Substitutions in a nanobody designed against ribosomal protein L19

The target was bacterial 50S ribosomal protein L19: MNRELNFKVGDIIKVHQRISEGDKTRIQIFEGAVLSIRGRGENKMFTVRKLVGDIAVERIFPLNSPNIEKILIKGQIKQKVTRSKLYFLRHSLQ

The starting nanobody, numbered sequentially along its chain, was: EVQLVESGGGLVQAGGSLRLSCVASGITIEYNAMAWYRQPPGNERDWVATIDPTGAYYADSVKGRFTVSRDNAKNTLYLQMNSLEPEDTATYYCWDNDNAIWGQGTLVTVSS

In silico complex, binder last:
């Protein structure tokens, strides 16, 4: 099972995760900007960052995680981004 | 058996309009997250627009000029493209995000 990578660093994405709560499963959405995409082949990982108030929340997802139902793009950050720029912004917002 | 087929591409002068269609067969797209992408000549495929049950979303470069919509009775996704510019020249692809299926693409050429 290989998920196609159709988003890139700087995209604002919604990651739809399957979450187990006791006997039930629900979808939890983690929405944020893609900071990085790393790794090769089946081991690709991507990092998504959002702000909850003043607190930065970052999550790292395996691209091929069976717990991800779907990933969709809903926007892009307003400035042109490289990995270096997103990394810099992360450290500046600490 | 499961297909997305784009149509409506062609040659158009700058400032003109086109409406692209993406007809789905073998699946129902009514509640799916659907998207349009485009690939300019010699460049990578770029996201253009997404539509899902919560709304429609657009790349900054097309906001205000393009509108994504769907007709559930015809099982069809649309992209209305207005105020076309030469930089909109690309092959446009329909994407069903829920089923991970691409269409074959339709070429749009915008001449100055």
């Amino acid at each position: 099972m290989n998920r196609e990578l159709n988003f890139k660093v700087g995209d604002i994405i919604k990651v739809h995760q399957r979450i187990s709560e006791g006997d039930k499963t629900r979808i939890q959405i983690f929405e944020g900007a893609v900071l990085s995409i790393r790794g090769r082949g089946e081991n690709k990982m991507f990092t998504v960052r959002k702000l909850v108030g003043d607190i930065a929340v970052e999550r790292i997802f395996p691209l091929n995680s069976p717990n991800i139902e779907k990933i969709l793009i809903k926007g892009q950050i307003k400035q042109k981004v490289t990995r270096s720029k997103l990394y810099f912004l992360r450290h500046s917002l600490q | 058996e499961v297909q997305l087929v784009e149509s409506g591409g062609g040659l158009v002068q700058a400032g003109g309009s086109l409406r692209l269609s993406c007809v789905a067969s073998g699946i129902t797209i009514e509640y799916n997250a659907m998207a349009w992408y485009r690939q300019p000549p010699g460049n990578e495929r770029d996201w253009v627009a997404t539509i899902d049950p919560t709304g429609a979303y657009y790349a900054d470069s097309v906001k205000g000029r393009f509108t994504v919509s769907r007709d559930n009775a015809k099982n069809t996704l649309y992209l209305q493209m207005n105020s076309l510019e030469p930089e909109d020249t690309a092959t446009y692809y329909c994407w069903d995000n829920d089923n991970a299926i691409w269409g074959q693409g339709t070429l749009v050429t915008v001449s100055s």

None of these binders was made or assayed, and all structures and binding effects were computed.

Binding was first evaluated for D to E at position 52 with Y to M at position 57, both in the binder's CDR2, which greatly hurt predicted binding. E52 kept the salt bridge to target K14 and reached target L72, while M57 replaced the tyrosine against target K74. The contacts did not explain the loss, although a flexible methionine may have supported the lysine less well than tyrosine.

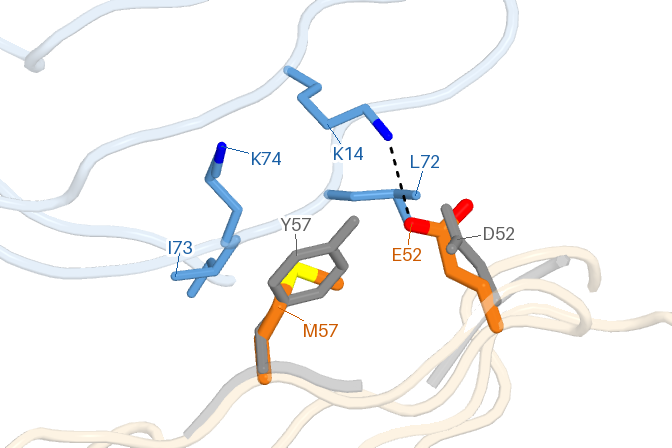
D to E at position 52 and Y to M at position 57 near target K14, L72 and K74, with old side chains gray, new ones orange and target residues blue. These views use one predicted model apiece and draw its polar contacts as dashes; a bond that most other predictions lack is treated as absent in the text.

The mutant with D to F at position 98, in CDR3, had sharply reduced predicted affinity. D98 had formed a salt bridge with target K70, and the mutant could not be placed reliably on the target. Leaving that lysine without an acidic partner was a plausible cause.

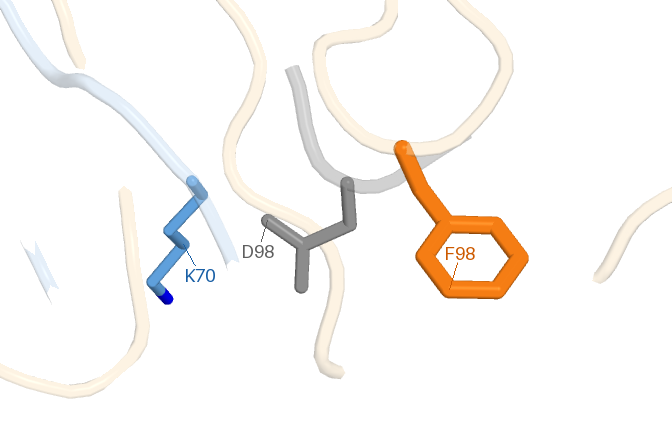
D to F at position 98, with target K70.

The modelled interaction suffered badly with T to V at position 50 and Y to A at position 57. In CDR2, T50 had hydrogen-bonded to the backbone of target I73, and Y57 had rested against target K74. Valine lacks the hydroxyl and alanine the ring, but with the mutant's binding mode uncertain, neither loss could be singled out.

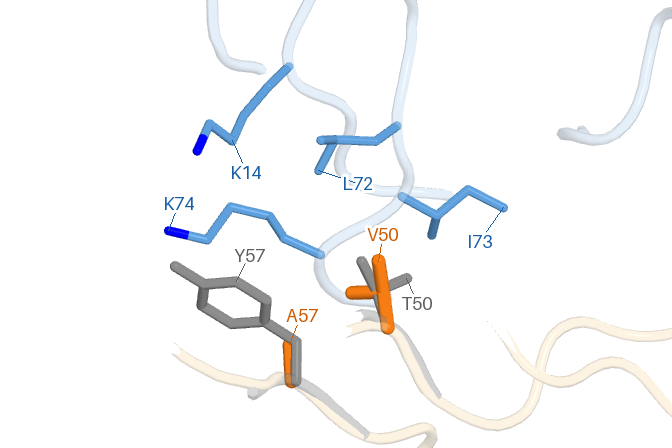
T to V at position 50 and Y to A at position 57, overlaid on the earlier pose near target I73 and K74.

Introducing T to I at position 50 and Y to F at position 57 was predicted to lower binding greatly. No dependable complex emerged. Preserving a ring for target K74 was thus insufficient in a mutant that lacked the hydroxyls at both positions.

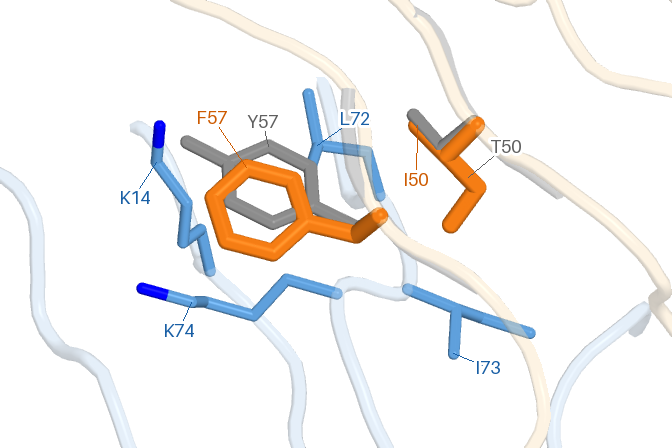
T to I at position 50 and Y to F at position 57, superimposed on the earlier pose beside target I73 and K74.

With A to D at position 33 and G to E at position 55 in place, the binder was expected to bind better. In CDR1, A33 had touched target L72; D33 kept this contact and also lay against target K70, taking over the salt bridge from binder D98. Binder T50 gained contact with target L72. Position 55, in CDR2, made no lasting contact before or after, so D33 seemed the likelier contributor, though it was not tried alone. This mutant became the running best.

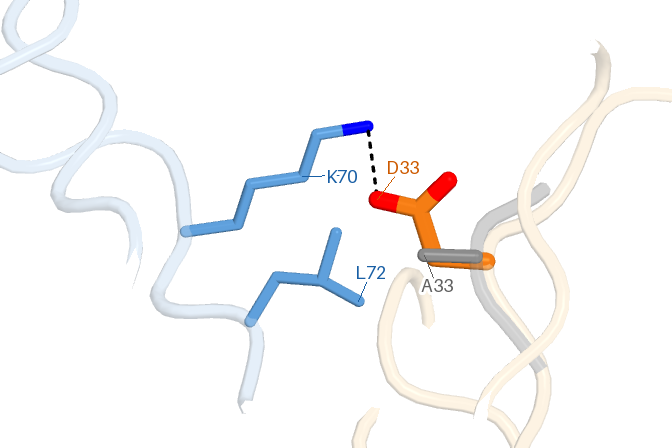
A to D at position 33, with target K70 and L72.

Following D to N at position 33 and Y to L at position 57, the target was predicted to be bound far more weakly than by the running best. The mutant's placement was unresolved. It lacked both the charge that had paired with target K70 and the ring beside target K74, and either could have mattered.

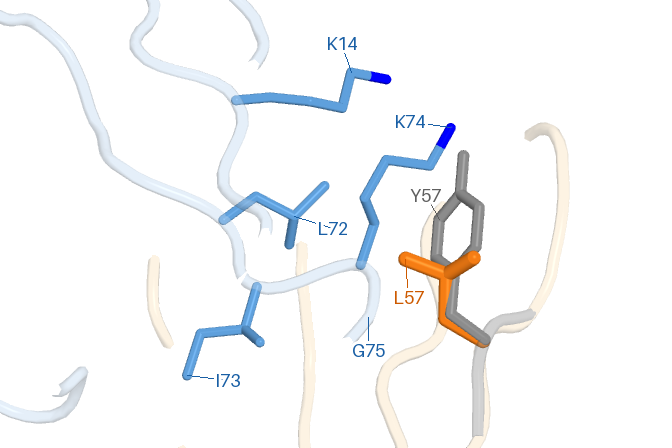
Y to L at position 57, laid over the earlier pose near target I73, K74 and G75.

Evaluation of T to S at position 54 indicated that it neither helped nor hurt predicted binding appreciably. Neither side chain at this CDR2 position engaged the target consistently, which probably made the methyl group dispensable. The running best kept T54.

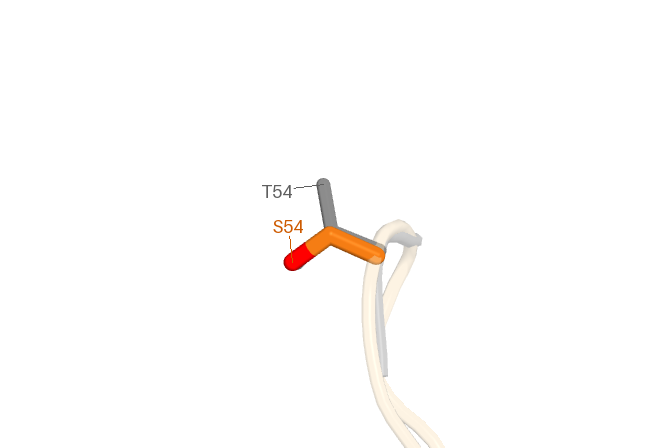
T to S at position 54, with no target residue near enough to draw.

Combining D to N at position 33 with A to N at position 59 was a strongly affinity-reducing change in the model. N33 still lay against target K70 and L72 but formed no salt bridge. In CDR2, N59 turned a glancing contact with target Q76 into a hydrogen bond, while binder N97 gained contact with target L72 and binder T50 lost it. Because asparagine is close to aspartate in shape, the result suggested that charge mattered at position 33, although a cost from N59 could not be excluded.

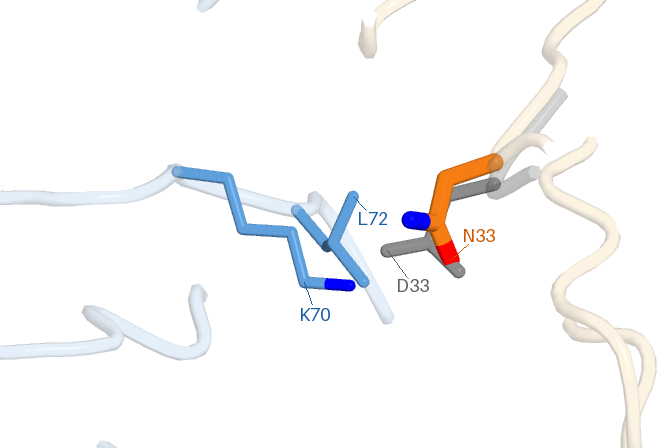
D to N at position 33, with target K70 and L72.

The computed interaction suffered severely with D to M at position 33 and W to D at position 95. These substitutions removed the acid facing target K70 and the CDR3 ring that had rested on target N6. No trustworthy arrangement was obtained to show what the new side chains did.

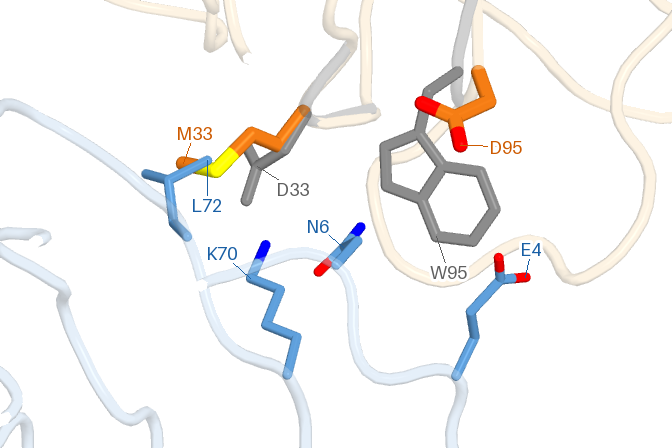
D to M at position 33 and W to D at position 95, overlaid on the earlier pose with target E4, N6, K70 and L72.

Introducing T to S at position 50 and Y to H at position 57 lowered predicted binding. S50 preserved the hydrogen bond to the backbone of target I73 but lost contact with target L72, and H57 stayed against target K74. The smaller side chains may have filled this part of the interface less completely.

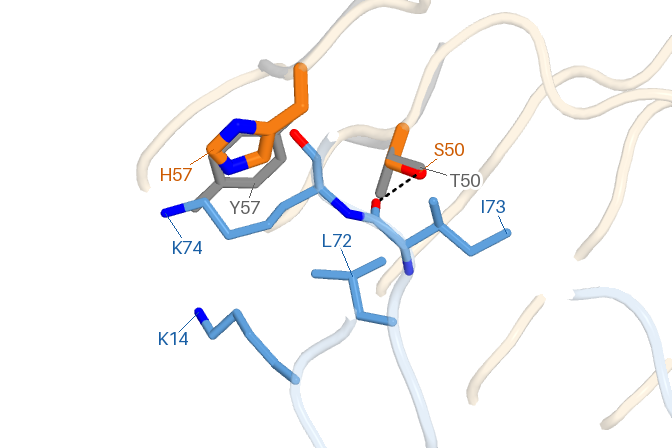
T to S at position 50 and Y to H at position 57, with target L72, I73 and K74.

With T to H at position 50 and D to S at position 52 in place, the binder was expected to bind worse. H50 still touched target L72 but gave up the hydrogen bond to the backbone of target I73. D52 had only grazed target K14 and L72 in the running best, and S52 made no persistent contact. The missing hydrogen bond was a plausible, though not isolated, cause.

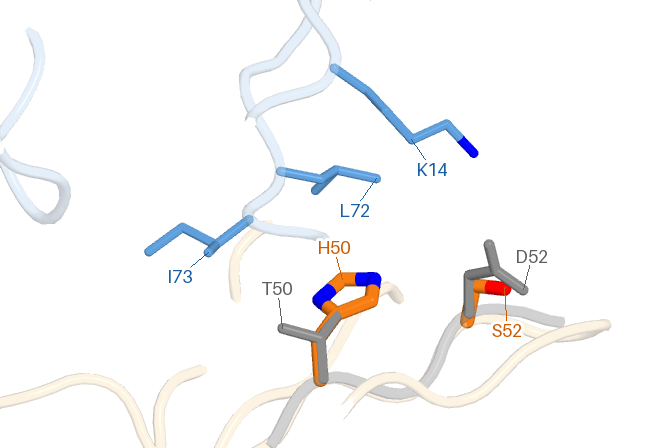
T to H at position 50 and D to S at position 52, with target K14, L72 and I73.

Following D to W at position 33 and N to W at position 97, modelled binding fell far below that of the running best. W33 touched target K14, H16 and L72, and the salt bridge to target K70 reverted to binder D98. In CDR3, W97 exchanged a hydrogen bond to the backbone of target I71 for packing against target N6, I71, L72 and I73. Binder Y37 lost a hydrogen bond to target N6, and binder T50 lost contact with target L72, suggesting that the added bulk disturbed the surrounding fit.

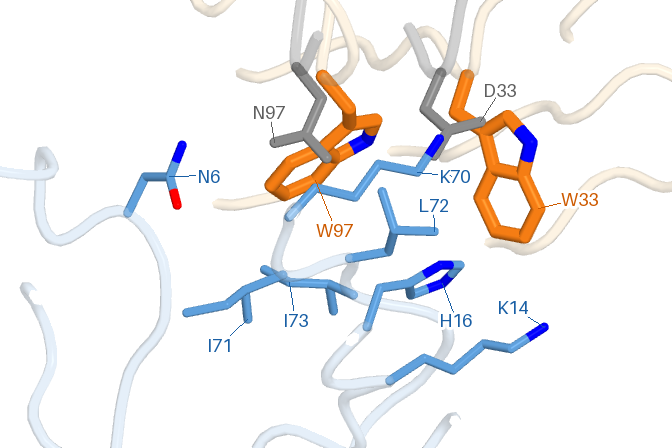
D to W at position 33 and N to W at position 97, with target N6, K14, H16 and K70 to I73.

Binding was evaluated for D to Y at position 52, which hurt it greatly in the prediction. The aspartate had lightly touched target K14 and L72, whereas the mutant had no well-defined placement. A large, uncharged ring was probably ill suited to the space beside that lysine.

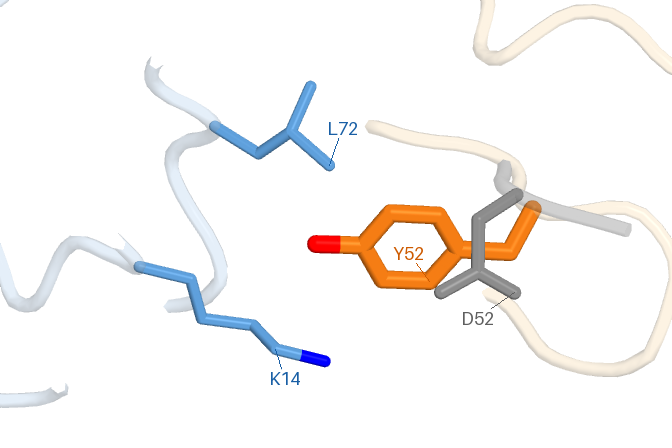
D to Y at position 52, with target K14 and L72.

Pairing Y to E at position 57 with A to N at position 59 greatly reduced predicted affinity. Y57 had lain against target K74 and A59 had brushed target Q76, but the mutant's orientation remained uncertain. An acid might have paired with the lysine, yet any such attraction was apparently outweighed by the loss of tyrosine, the presence of N59, or both.

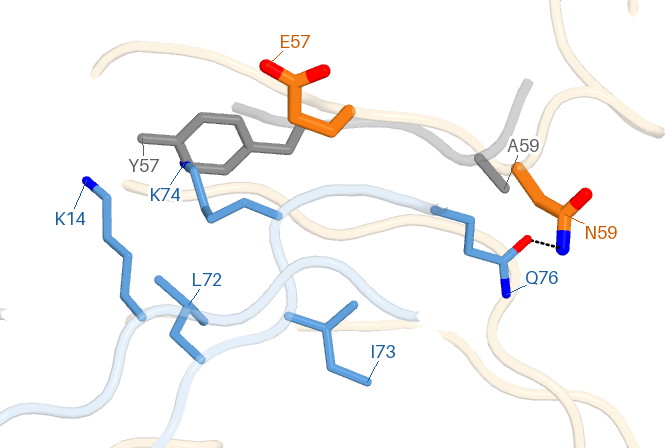
Y to E at position 57 and A to N at position 59, with target K74 and Q76.

With Y to R at position 31 and D to E at position 52, the modelled interaction benefited. Position 31, in CDR1, made no sustained contact in either form. E52, longer than aspartate by a methylene, formed a salt bridge with target K14 and leaned on target L72, which also gained contact with binder N97 and lost it with binder T50. The extra reach probably helped, though R31 may have contributed. E52 had fared poorly in the first mutant, perhaps because of M57 or the different background. Both substitutions were carried forward.

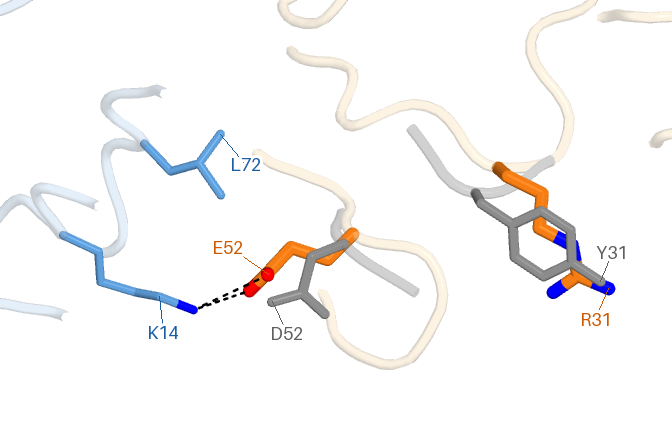
Y to R at position 31 and D to E at position 52, with target K14 and L72.

Introducing T to Y at position 50 was predicted to lower binding sharply. The threonine had hydrogen-bonded to the backbone of target I73, and no convincing complex was found for the mutant. Tyrosine also carries a hydroxyl, but its ring probably held that group too far out and crowded the target strand.

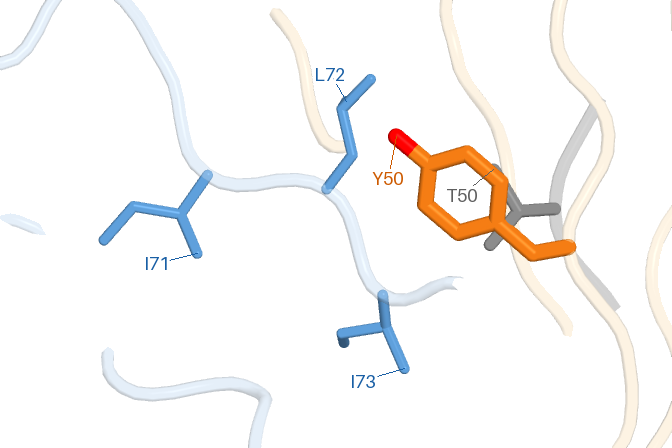
T to Y at position 50, with target I71, L72 and I73.

With N to A at position 97 in place, the binder was expected to bind better. N97 had hydrogen-bonded to the backbone of target I71 and rested on target L72, whereas A97 only skimmed target K70 and L72. Binder D98 regained its salt bridge with target K70, and framework D60 gained a backbone hydrogen bond to target Q76, while binder W95 and W102 lost contact with target E4 and N6, respectively. The smaller side chain may have let the binder settle more favorably. This mutant became the running best.

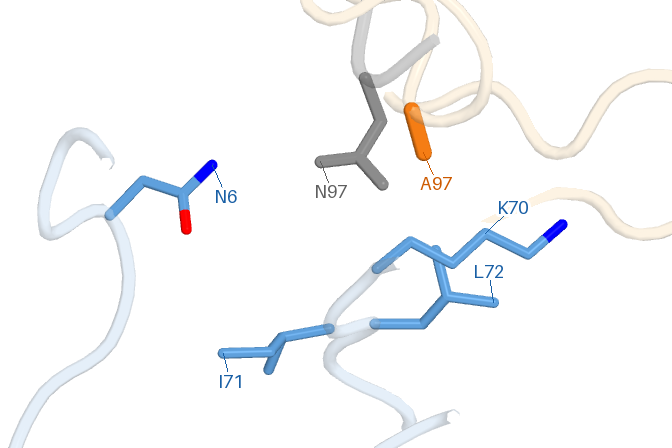
N to A at position 97, with target K70, I71 and L72.

The best design overall, predicted to bind far better than the start, carried R31, D33, E52, E55 and A97: EVQLVESGGGLVQAGGSLRLSCVASGITIERNDMAWYRQPPGNERDWVATIEPTEAYYADSVKGRFTVSRDNAKNTLYLQMNSLEPEDTATYYCWDADNAIWGQGTLVTVSS

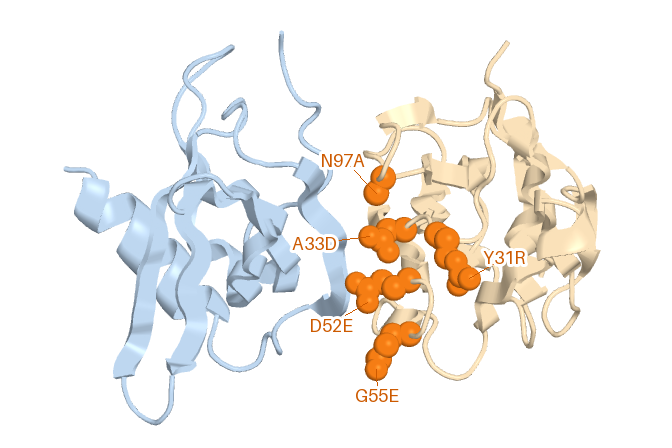
The final complex, with the target pale blue, the binder pale orange and the side chains that differed from the start as orange spheres.

The predictions favored acids facing the target's lysines, with binder D33 and D98 at target K70 and binder E52 at target K14. They also favored a small hydroxyl-bearing residue, threonine, at position 50 for the backbone of target I73, tyrosine at position 57 against target K74, and a small side chain at position 97. The unvaried framework supplied the rest: binder Y37 met target N6 and I73, binder W47 covered target I73 to Q76, binder R45 and W102 engaged target E4, and binder D46 and D60 paired with target K8 and K78, respectively. The predictions disfavored removing the acids at positions 33, 52 and 98, placing large rings there or at positions 50 and 97, and replacing Y57, although many of these substitutions, including all at position 57, were tried only in pairs.